Scientist: The surface this nanobody covers on bacterial ferredoxin is mostly strands and loops, with an acidic patch at one side. Here are the sequences, numbered sequentially rather than by an antibody scheme.

Target: MPKLNFATSGKVLEVPENSNILRMSLRFDGELPNRCGGGVCGSCVCKIEEGTVDHIKVQERRKLGEEWLSKGYRLGCQAFINDEDVTISWNEEVTEEVKKRKLDHPKKKVTTTP

Starting binder: DVQLVESGGGLVQPGGSLRLSCAASGDISSFYVMGWYRQAPGKQRELVATIFDNGRLLYADSVKGRFTISRDNAKNTVYLQMNSLRPEDTAVYYCNAVDTSYGILGETYWGQGTLVTVSS

Co-folded model of the target and the binder:
């Protein structure tokens, strides 16, 4: 089973593939900040420090935008574990900045690459 | 029942270097991760560096290029080499380790901490 490392709290879990990051944090007290669970408020924002998670969701494109997505940030409520170990971190300064961010309209945030 | 003991802290001028050591009372080869955290007065504890059992390393952005984590399994010791120290690096530094052999939730161990002060 892949390991999910909540590096900021220093907790590590063995989790099934396709486990949701926020759900595992809630179940096992991983301490990831959260509020809505639906990809709107931004409270569960975390940085993927090591490993990969599933594809970026529309809610993440709207709330995080290219600014945060390009730095490896995801919303913990929208991200699922694949088959490899994952390490995440978070901090209050980033979380507060993301929470204040207005939702992007997809047309303005979709980057067309050559 | 693993105990972690940090050492090597002290007073150093800005731009100086220190090497922290974390000695474990047990075999560290079974830990999934070992790492260093720090807590400055009035601030939350933050991750500084992690070394994984497969040898991969992780650093906080604030210390990349200045700090190096390493480990010596024969001595059951993890090190943090801190170069180009700044006043904002002043904190109590804690060693941490997680053993994942006990089931779903890993067993986490913390040291008592060693003080690093960076001041002229």
């Amino acid at each position: 089973m892949p390991k999910l490392n909540f590096a900021t709290s220093g907790k590590v879990l063995e989790v099934p593939e396709n486990s949701n990051i926020l759900r595992m944090s809630l179940r096992f007290d991983g301490e990831l900040p959260n509020r809505c669970g639906g990809g709107v408020c931004g409270s569960c924002v975390c940085k993927i420090e090591e490993g990969t998670v599933d594809h970026i969701k529309v809610q993440e494109r709207r709330k995080l935008g290219e600014e945060w997505l390009s730095k490896g940030y995801r919303l913990g409520c929208q991200a699922f574990i694949n088959d490899e170990d994952v390490t995440i971190s978070w901090n209050e300064e980033v979380t507060e900045e993301v929470k204040k961010r207005k939702l992007d309209h997809p047309k303005k945030k979709v980057t067309t690459t050559p | 029942d693993v105990q972690l003991v940090e050492s090597g802290g002290g007073l150093v001028q800005p731009g100086g270097s220190l090497r922290l050591s974390c000695a474990a009372s047990g075999d560290i080869s079974s830990f999934y991760v070992m790492g260093w955290y720090r807590q400055a007065p009035g601030k939350q504890r933050e991750l500084v560096a992690t070394i994984f059992d497969n040898g991969r390393l992780l650093y906080a952005d604030s210390v990349k290029g200045r700090f190096t984590i390493s480990r010596d399994n024969a001595k059951n010791t993890v090190y943090l080499q801190m170069n180009s120290l700044r006043p904002e690096d002043t904190a109590v530094y804690y060693c941490n380790a997680v053993d994942t052999s006990y089931g779903i939730l890993g067993e986490t161990y913390w040291g008592q901490g060693t003080l690093v002060t960076v001041s002229s």

Colleague: The structures and outcomes here are all computed, not measured. The binder's CDR3 pairs its backbone with target Val12 and Glu14, CDR1 covers target Lys3, and CDR2 faces target Glu49 and Glu50. Each step is compared with the parent sequence, the best binder so far.

Scientist: Evaluate the binder substitutions Asn54Arg and Thr108Asn: better, worse or equivalent?

Colleague: Far worse, by prediction. In the parent, Asn54 has no stable contact, while Thr108 hydrogen-bonds to the backbone of target Gly10. The variant has no reliable placement on the target, so neither substitution can be singled out.

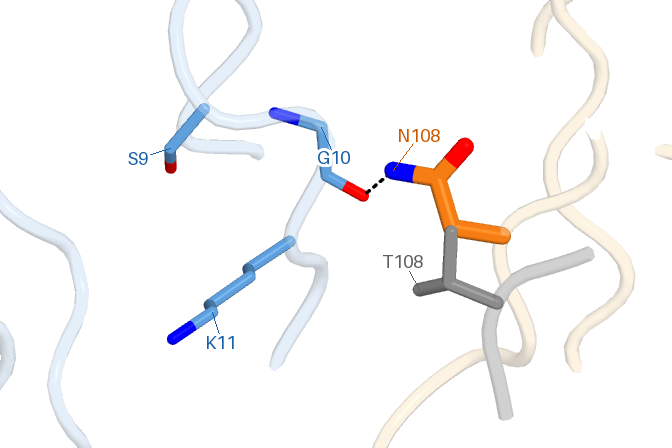
Thr108Asn near target Ser9, Gly10 and Lys11, with the old side chain gray, the new one orange and target residues blue. Here and below, any dashes link polar atoms that lie close in one sampled model; the description keeps to bonds found in a majority of the models.

Scientist: What happens to affinity with Asn54Arg and Arg56Gln?

Colleague: Predicted affinity falls sharply. Arg56 forms a salt bridge with target Glu50, which neutral glutamine cannot keep. An arginine at nearby position 54 apparently doesn't compensate here, and the complex becomes uncertain.

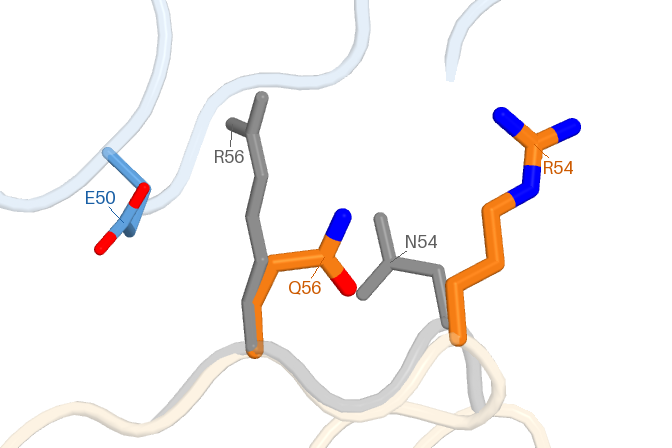
Arg56Gln and Asn54Arg near target Glu50, overlaid on the parent's pose.

Scientist: Do Leu58Tyr and Asn96Ser disrupt association?

Colleague: Yes, predicted association is severely disrupted. Leu58 in CDR2 rests against target Glu49, and Asn96 in CDR3 grazes target Gly10. Tyrosine may fit leucine's space poorly, but there is no dependable structure to check.

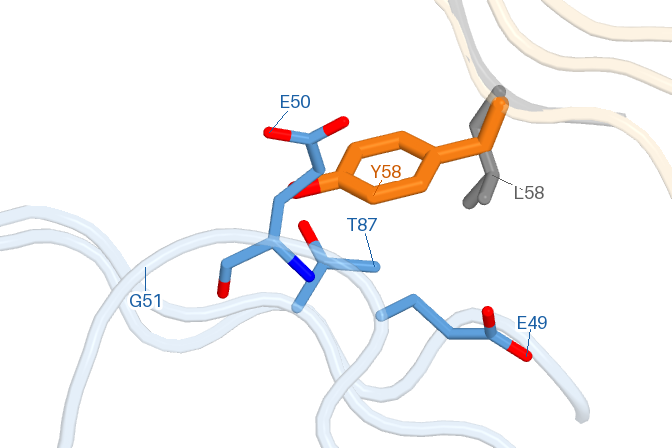
Leu58Tyr near target Glu49, Glu50 and Thr87, overlaid on the parent's pose.

Scientist: How do Tyr32Lys and Thr100Arg compare with the parent?

Colleague: They make a much worse predicted binder, with no settled placement. Tyr32 in CDR1 and Thr100 in CDR3 both lie against target Lys3 and Val12, and Tyr32 hydrogen-bonds to target Asp85. Positive charges beside a lysine and a greasy valine are plausibly a poor match.

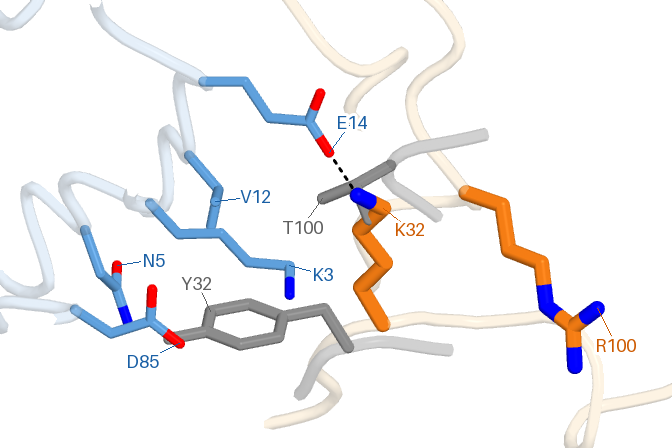
Tyr32Lys and Thr100Arg near target Lys3, Val12 and Asp85.

Scientist: Where does affinity go with Tyr32Leu and Leu58Phe?

Colleague: Far down, in the prediction, and the binding mode is unclear. Leucine at 32 stays hydrophobic but cannot hydrogen-bond to target Asp85. Phenylalanine at 58 puts a rigid ring where leucine meets target Glu49. Either could be responsible.

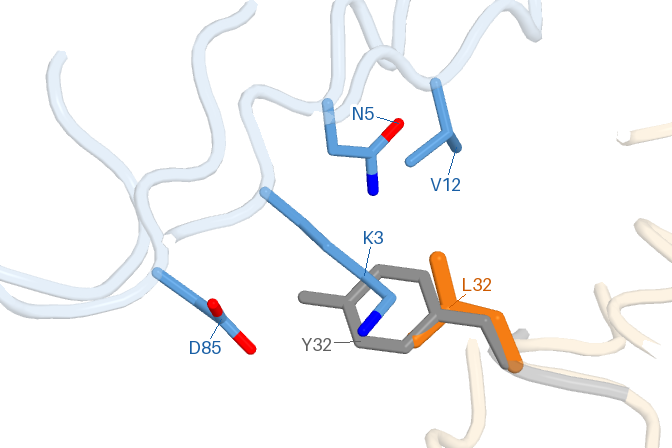
Tyr32Leu near target Lys3, Val12 and Asp85, overlaid on the parent's pose.

Scientist: Is association disrupted by Tyr32Leu, Leu57Glu and Gly106Ala?

Colleague: Yes, heavily, with no convincing modelled complex. Besides losing the tyrosine, the binder gains an acid at 57, where leucine brushes target Glu50, so repulsion is possible. Gly106 shares a backbone hydrogen bond with target Val12, and even a methyl group might disturb that pairing.

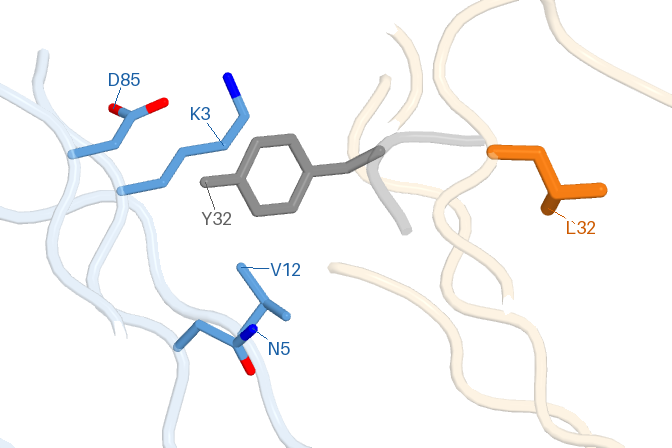
Tyr32Leu near target Lys3, Val12 and Asp85, overlaid on the parent's pose.

Scientist: Evaluate Phe52Met with Leu105Met.

Colleague: A better predicted binder, and the new parent sequence. Phe52 presses against target Glu50 and Thr87, whereas Met52 only skims them. Met105 keeps leucine's contact with target Leu13. Elsewhere, binder Leu47 now packs against target Ala7, and binder Arg56 against target Glu50. Flexible methionines may let the surfaces settle together, though their separate contributions are unknown.

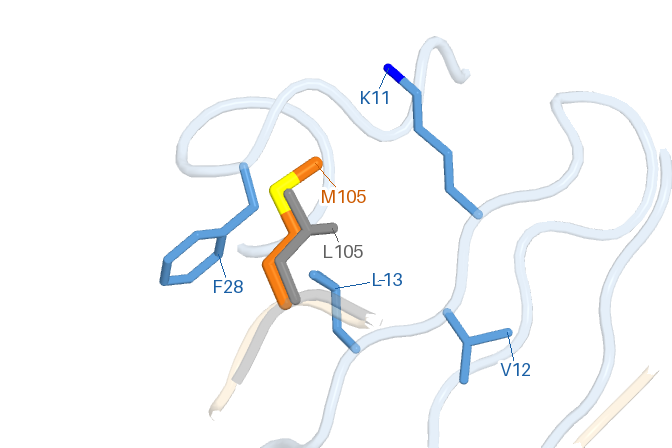
Leu105Met near target Val12, Leu13 and Phe28.

Scientist: What do Gly103Lys and Thr108Ser do to affinity?

Colleague: Expected affinity drops steeply, and the placement becomes unreliable. Gly103 lightly touches target Glu14, and Thr108 now only grazes target Gly10 and Lys11. Such faint contacts explain little, although CDR3 may need glycine's flexibility at 103.

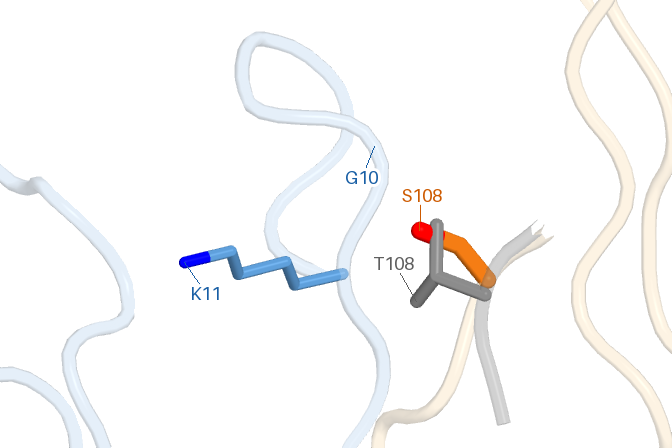
Thr108Ser near target Gly10 and Lys11, overlaid on the parent's pose.

Scientist: Do Leu58Asn and Asn96Ser interfere with association?

Colleague: Yes, greatly, and the prediction gives no trustworthy arrangement. Polar asparagine replaces the leucine lying against target Glu49, perhaps weakening that packing. But Asn96Ser, beside target Gly10, also accompanied Leu58Tyr, so it could account for both losses.

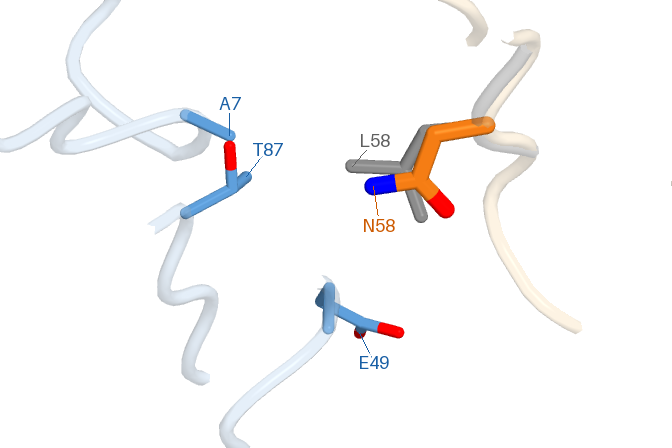
Leu58Asn near target Ala7, Glu49 and Thr87, overlaid on the parent's pose.

Scientist: Are Glu107Ile and Thr108Asn better, worse or equivalent?

Colleague: Better, by prediction, and both enter the parent sequence. Neither glutamate nor isoleucine at 107 makes a lasting target contact. Asn108 brushes target Gly10 but no longer target Lys11. The contacts don't explain the gain. Thr108Asn fared badly alongside Asn54Arg, so context seems to matter.

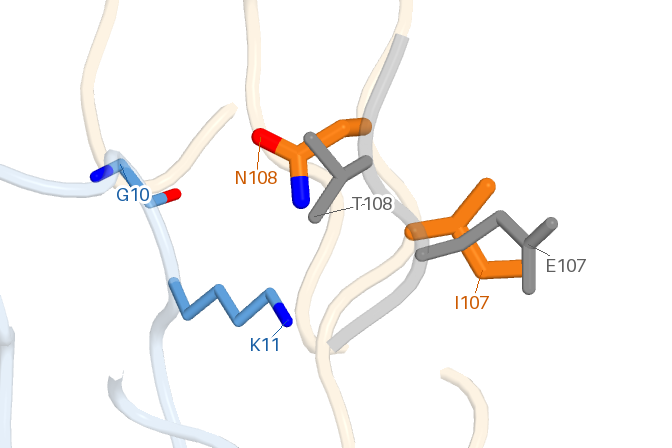
Thr108Asn and Glu107Ile near target Gly10 and Lys11.

Scientist: How does affinity respond to Tyr32His and Met52Leu?

Colleague: Predicted affinity falls a long way. His32 loses tyrosine's hold on target Lys3, Val12 and Asp85. Leu52 packs against target Glu50, where methionine merely grazed target Thr87, and binder Asn54 gains a hydrogen bond to that glutamate. These gains apparently cannot replace the tyrosine.

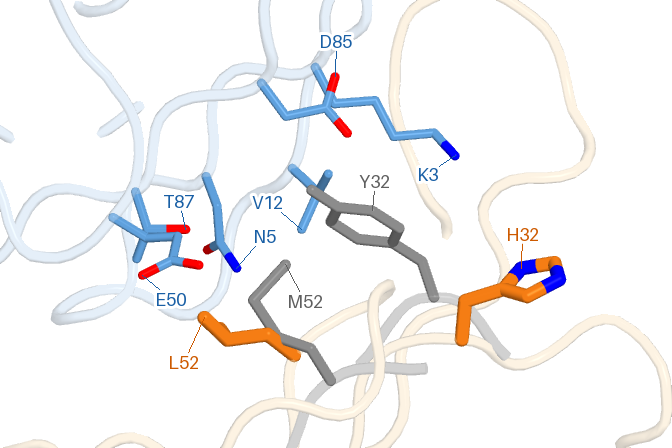
Tyr32His and Met52Leu near target Lys3, Val12, Glu50 and Asp85.

Scientist: Do Tyr32Asp and Val33Ile disrupt association?

Colleague: Yes, drastically, leaving the modelled complex uncertain. Aspartate removes the ring covering target Lys3 and Val12 and may repel target Asp85. Isoleucine also adds bulk where Val33 just reaches target Asn5 and Val12.

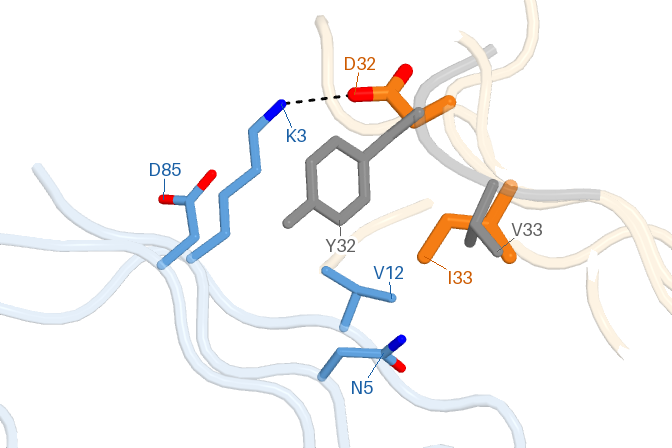
Tyr32Asp and Val33Ile near target Asn5, Val12 and Asp85.

Scientist: Evaluate Leu58Pro and Thr100Ile.

Colleague: A far worse predicted binder, without a clear placement. Proline could distort the backbone that holds position 58 against target Glu49. Isoleucine is branched like threonine but larger and lacks the hydroxyl, so it may sit poorly against target Lys3 and Val12.

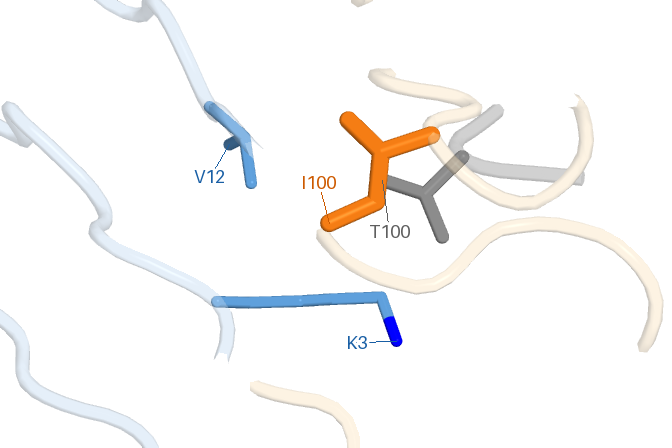
Thr100Ile near target Lys3 and Val12, overlaid on the parent's pose.

Scientist: What happens to affinity with Ser30Arg, Asn54Arg and Arg56Gln?

Colleague: Predicted affinity rises, and this becomes the parent sequence. Positions 30 and 54 have no stable target contact before or after. Gln56 gives up the salt bridge but still lies against target Glu50, and binder Leu47 gains contact with target Thr8. The added positive charge might suit the acidic patch from a distance. The same CDR2 pair did badly in the starting binder, so Ser30Arg or the intervening substitutions presumably make the difference.

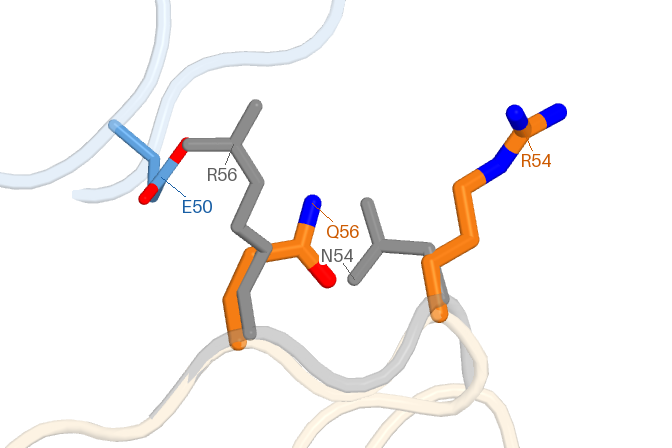
Arg56Gln and Asn54Arg near target Glu50.

Scientist: Is association disturbed by Thr100Gln, Gly103Glu and Ile104Met?

Colleague: Yes, predicted association suffers greatly, although the contacts survive. Gln100 keeps target Lys3 and Val12 and adds target Glu14. Met104, like isoleucine, packs against target Phe28 and pairs its backbone with target Glu14. Glu103 grazes that same glutamate, so repulsion or lost glycine flexibility may be the cost.

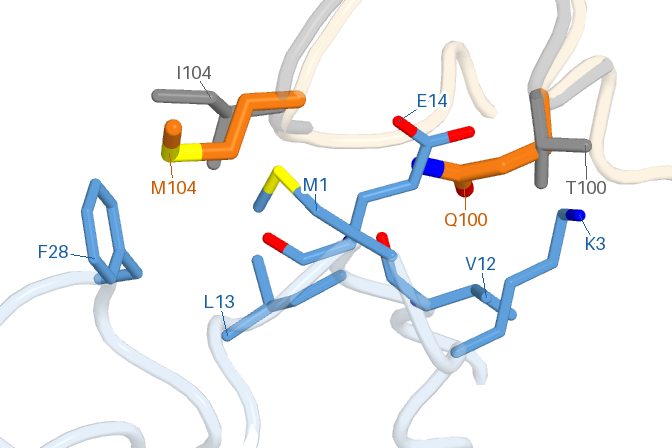
Ile104Met and Thr100Gln near target Lys3, Val12, Glu14 and Phe28.

Scientist: How would you rate Tyr32Phe, Thr100Tyr and Ile104Lys?

Colleague: Much worse in predicted binding, with no dependable structure. Phenylalanine keeps the ring at 32 but lacks the hydroxyl for target Asp85. Tyrosine at 100 may crowd target Lys3 and Val12, and lysine puts a charge where isoleucine meets target Phe28. Any of these could matter.

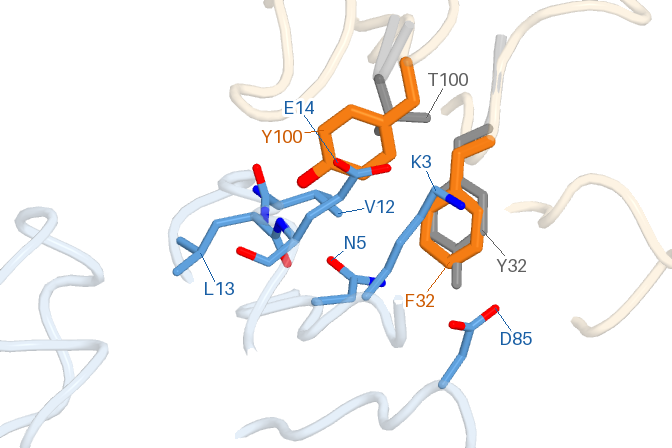
Tyr32Phe and Thr100Tyr near target Lys3, Val12 and Asp85.

Scientist: What becomes of affinity with Leu57Pro and Asn108Thr?

Colleague: Predicted affinity falls. Thr108 restores the hydrogen bond to the backbone of target Gly10, which Asn108 only brushes. Position 57 has no steady contact either way, yet binder Gln56 loses its packing with target Glu50, and binder Leu47 with target Thr8. Proline may be reshaping CDR2, outweighing the regained bond.

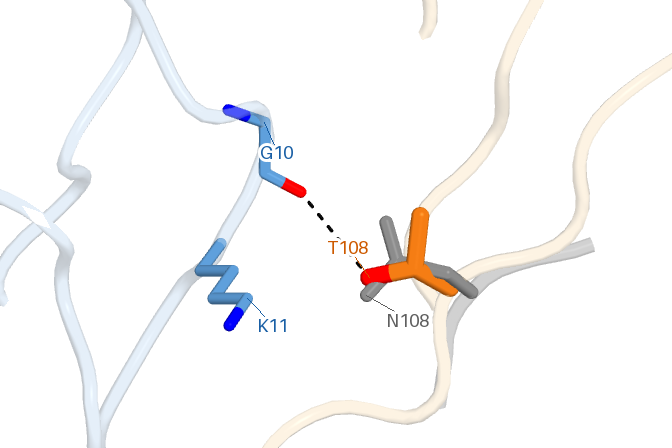
Asn108Thr near target Gly10 and Lys11.

Scientist: Do Leu58Phe and Gly106Arg disrupt association?

Colleague: Yes, severely, and the predicted binding mode is unresolved. A ring again replaces the leucine against target Glu49. Arginine adds a long side chain where glycine's backbone bonds to target Val12, and there may be no room for it.

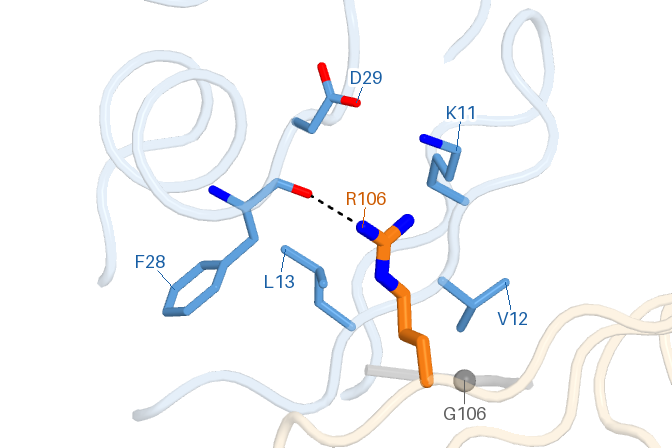
Gly106Arg near target Lys11, Val12 and Leu13, with Phe28 also drawn.

Scientist: Evaluate Leu58Lys and Gly106Tyr.

Colleague: A far worse predicted binder, with no reliable placement. Lysine could in principle pair with target Glu49, but no benefit shows. Tyrosine, like alanine and arginine at 106, may obstruct the backbone pairing with target Val12.

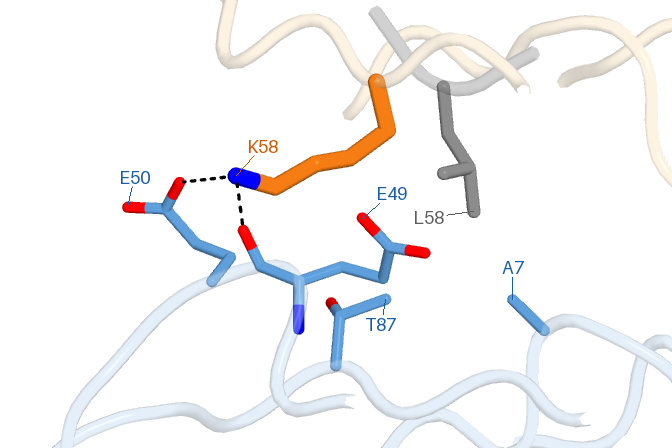
Leu58Lys near target Glu49, Glu50 and Thr87.

Scientist: Which design comes out best overall?

Colleague: The one carrying Ser30Arg, Phe52Met, Asn54Arg, Arg56Gln, Leu105Met, Glu107Ile and Thr108Asn. Its predicted binding is far better than the starting binder's, and its interface is modelled with confidence.

Final binder: DVQLVESGGGLVQPGGSLRLSCAASGDISRFYVMGWYRQAPGKQRELVATIMDRGQLLYADSVKGRFTISRDNAKNTVYLQMNSLRPEDTAVYYCNAVDTSYGIMGINYWGQGTLVTVSS

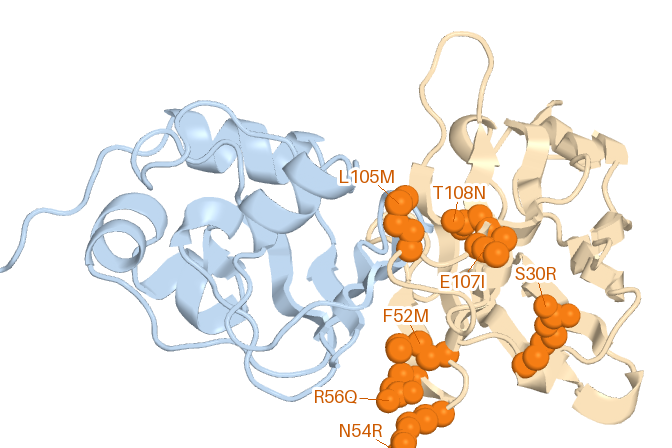
The whole final complex, with the target pale blue, the binder pale orange and side chains that differ from the start as orange spheres.

Scientist: So what does this target want from a binder?

Colleague: The predictions favor a CDR3 that pairs with the target's strand, through the backbones of Gly106 at target Val12 and Ile104 at target Glu14. They favor hydrophobic side chains around that pairing: binder Ile104 on target Phe28, Met105 on target Leu13 and Phe28, and Val98 on target Val12. Binder Tyr32 supplies both a ring for target Lys3 and Val12 and a hydroxyl for target Asp85, with compact Thr100 beside it.

Toward the edges, binder Leu58 and Gln56 pack against target Glu49 and Glu50, and a salt bridge at 56 appears dispensable in the final setting. In the framework, Tyr37 hydrogen-bonds to the backbone of target Ala7, and Leu47 covers target Ala7 and Thr8. Binder Lys64 remains near target Lys47, a possible repulsion.

The predictions argue against replacing binder Tyr32, Leu58, Thr100, Gly103 or Gly106, and against proline in CDR2, though those substitutions always come with others. What they favor is keeping that core and adjusting its surroundings, with flexible methionines at 52 and 105 and a more positive surface nearby.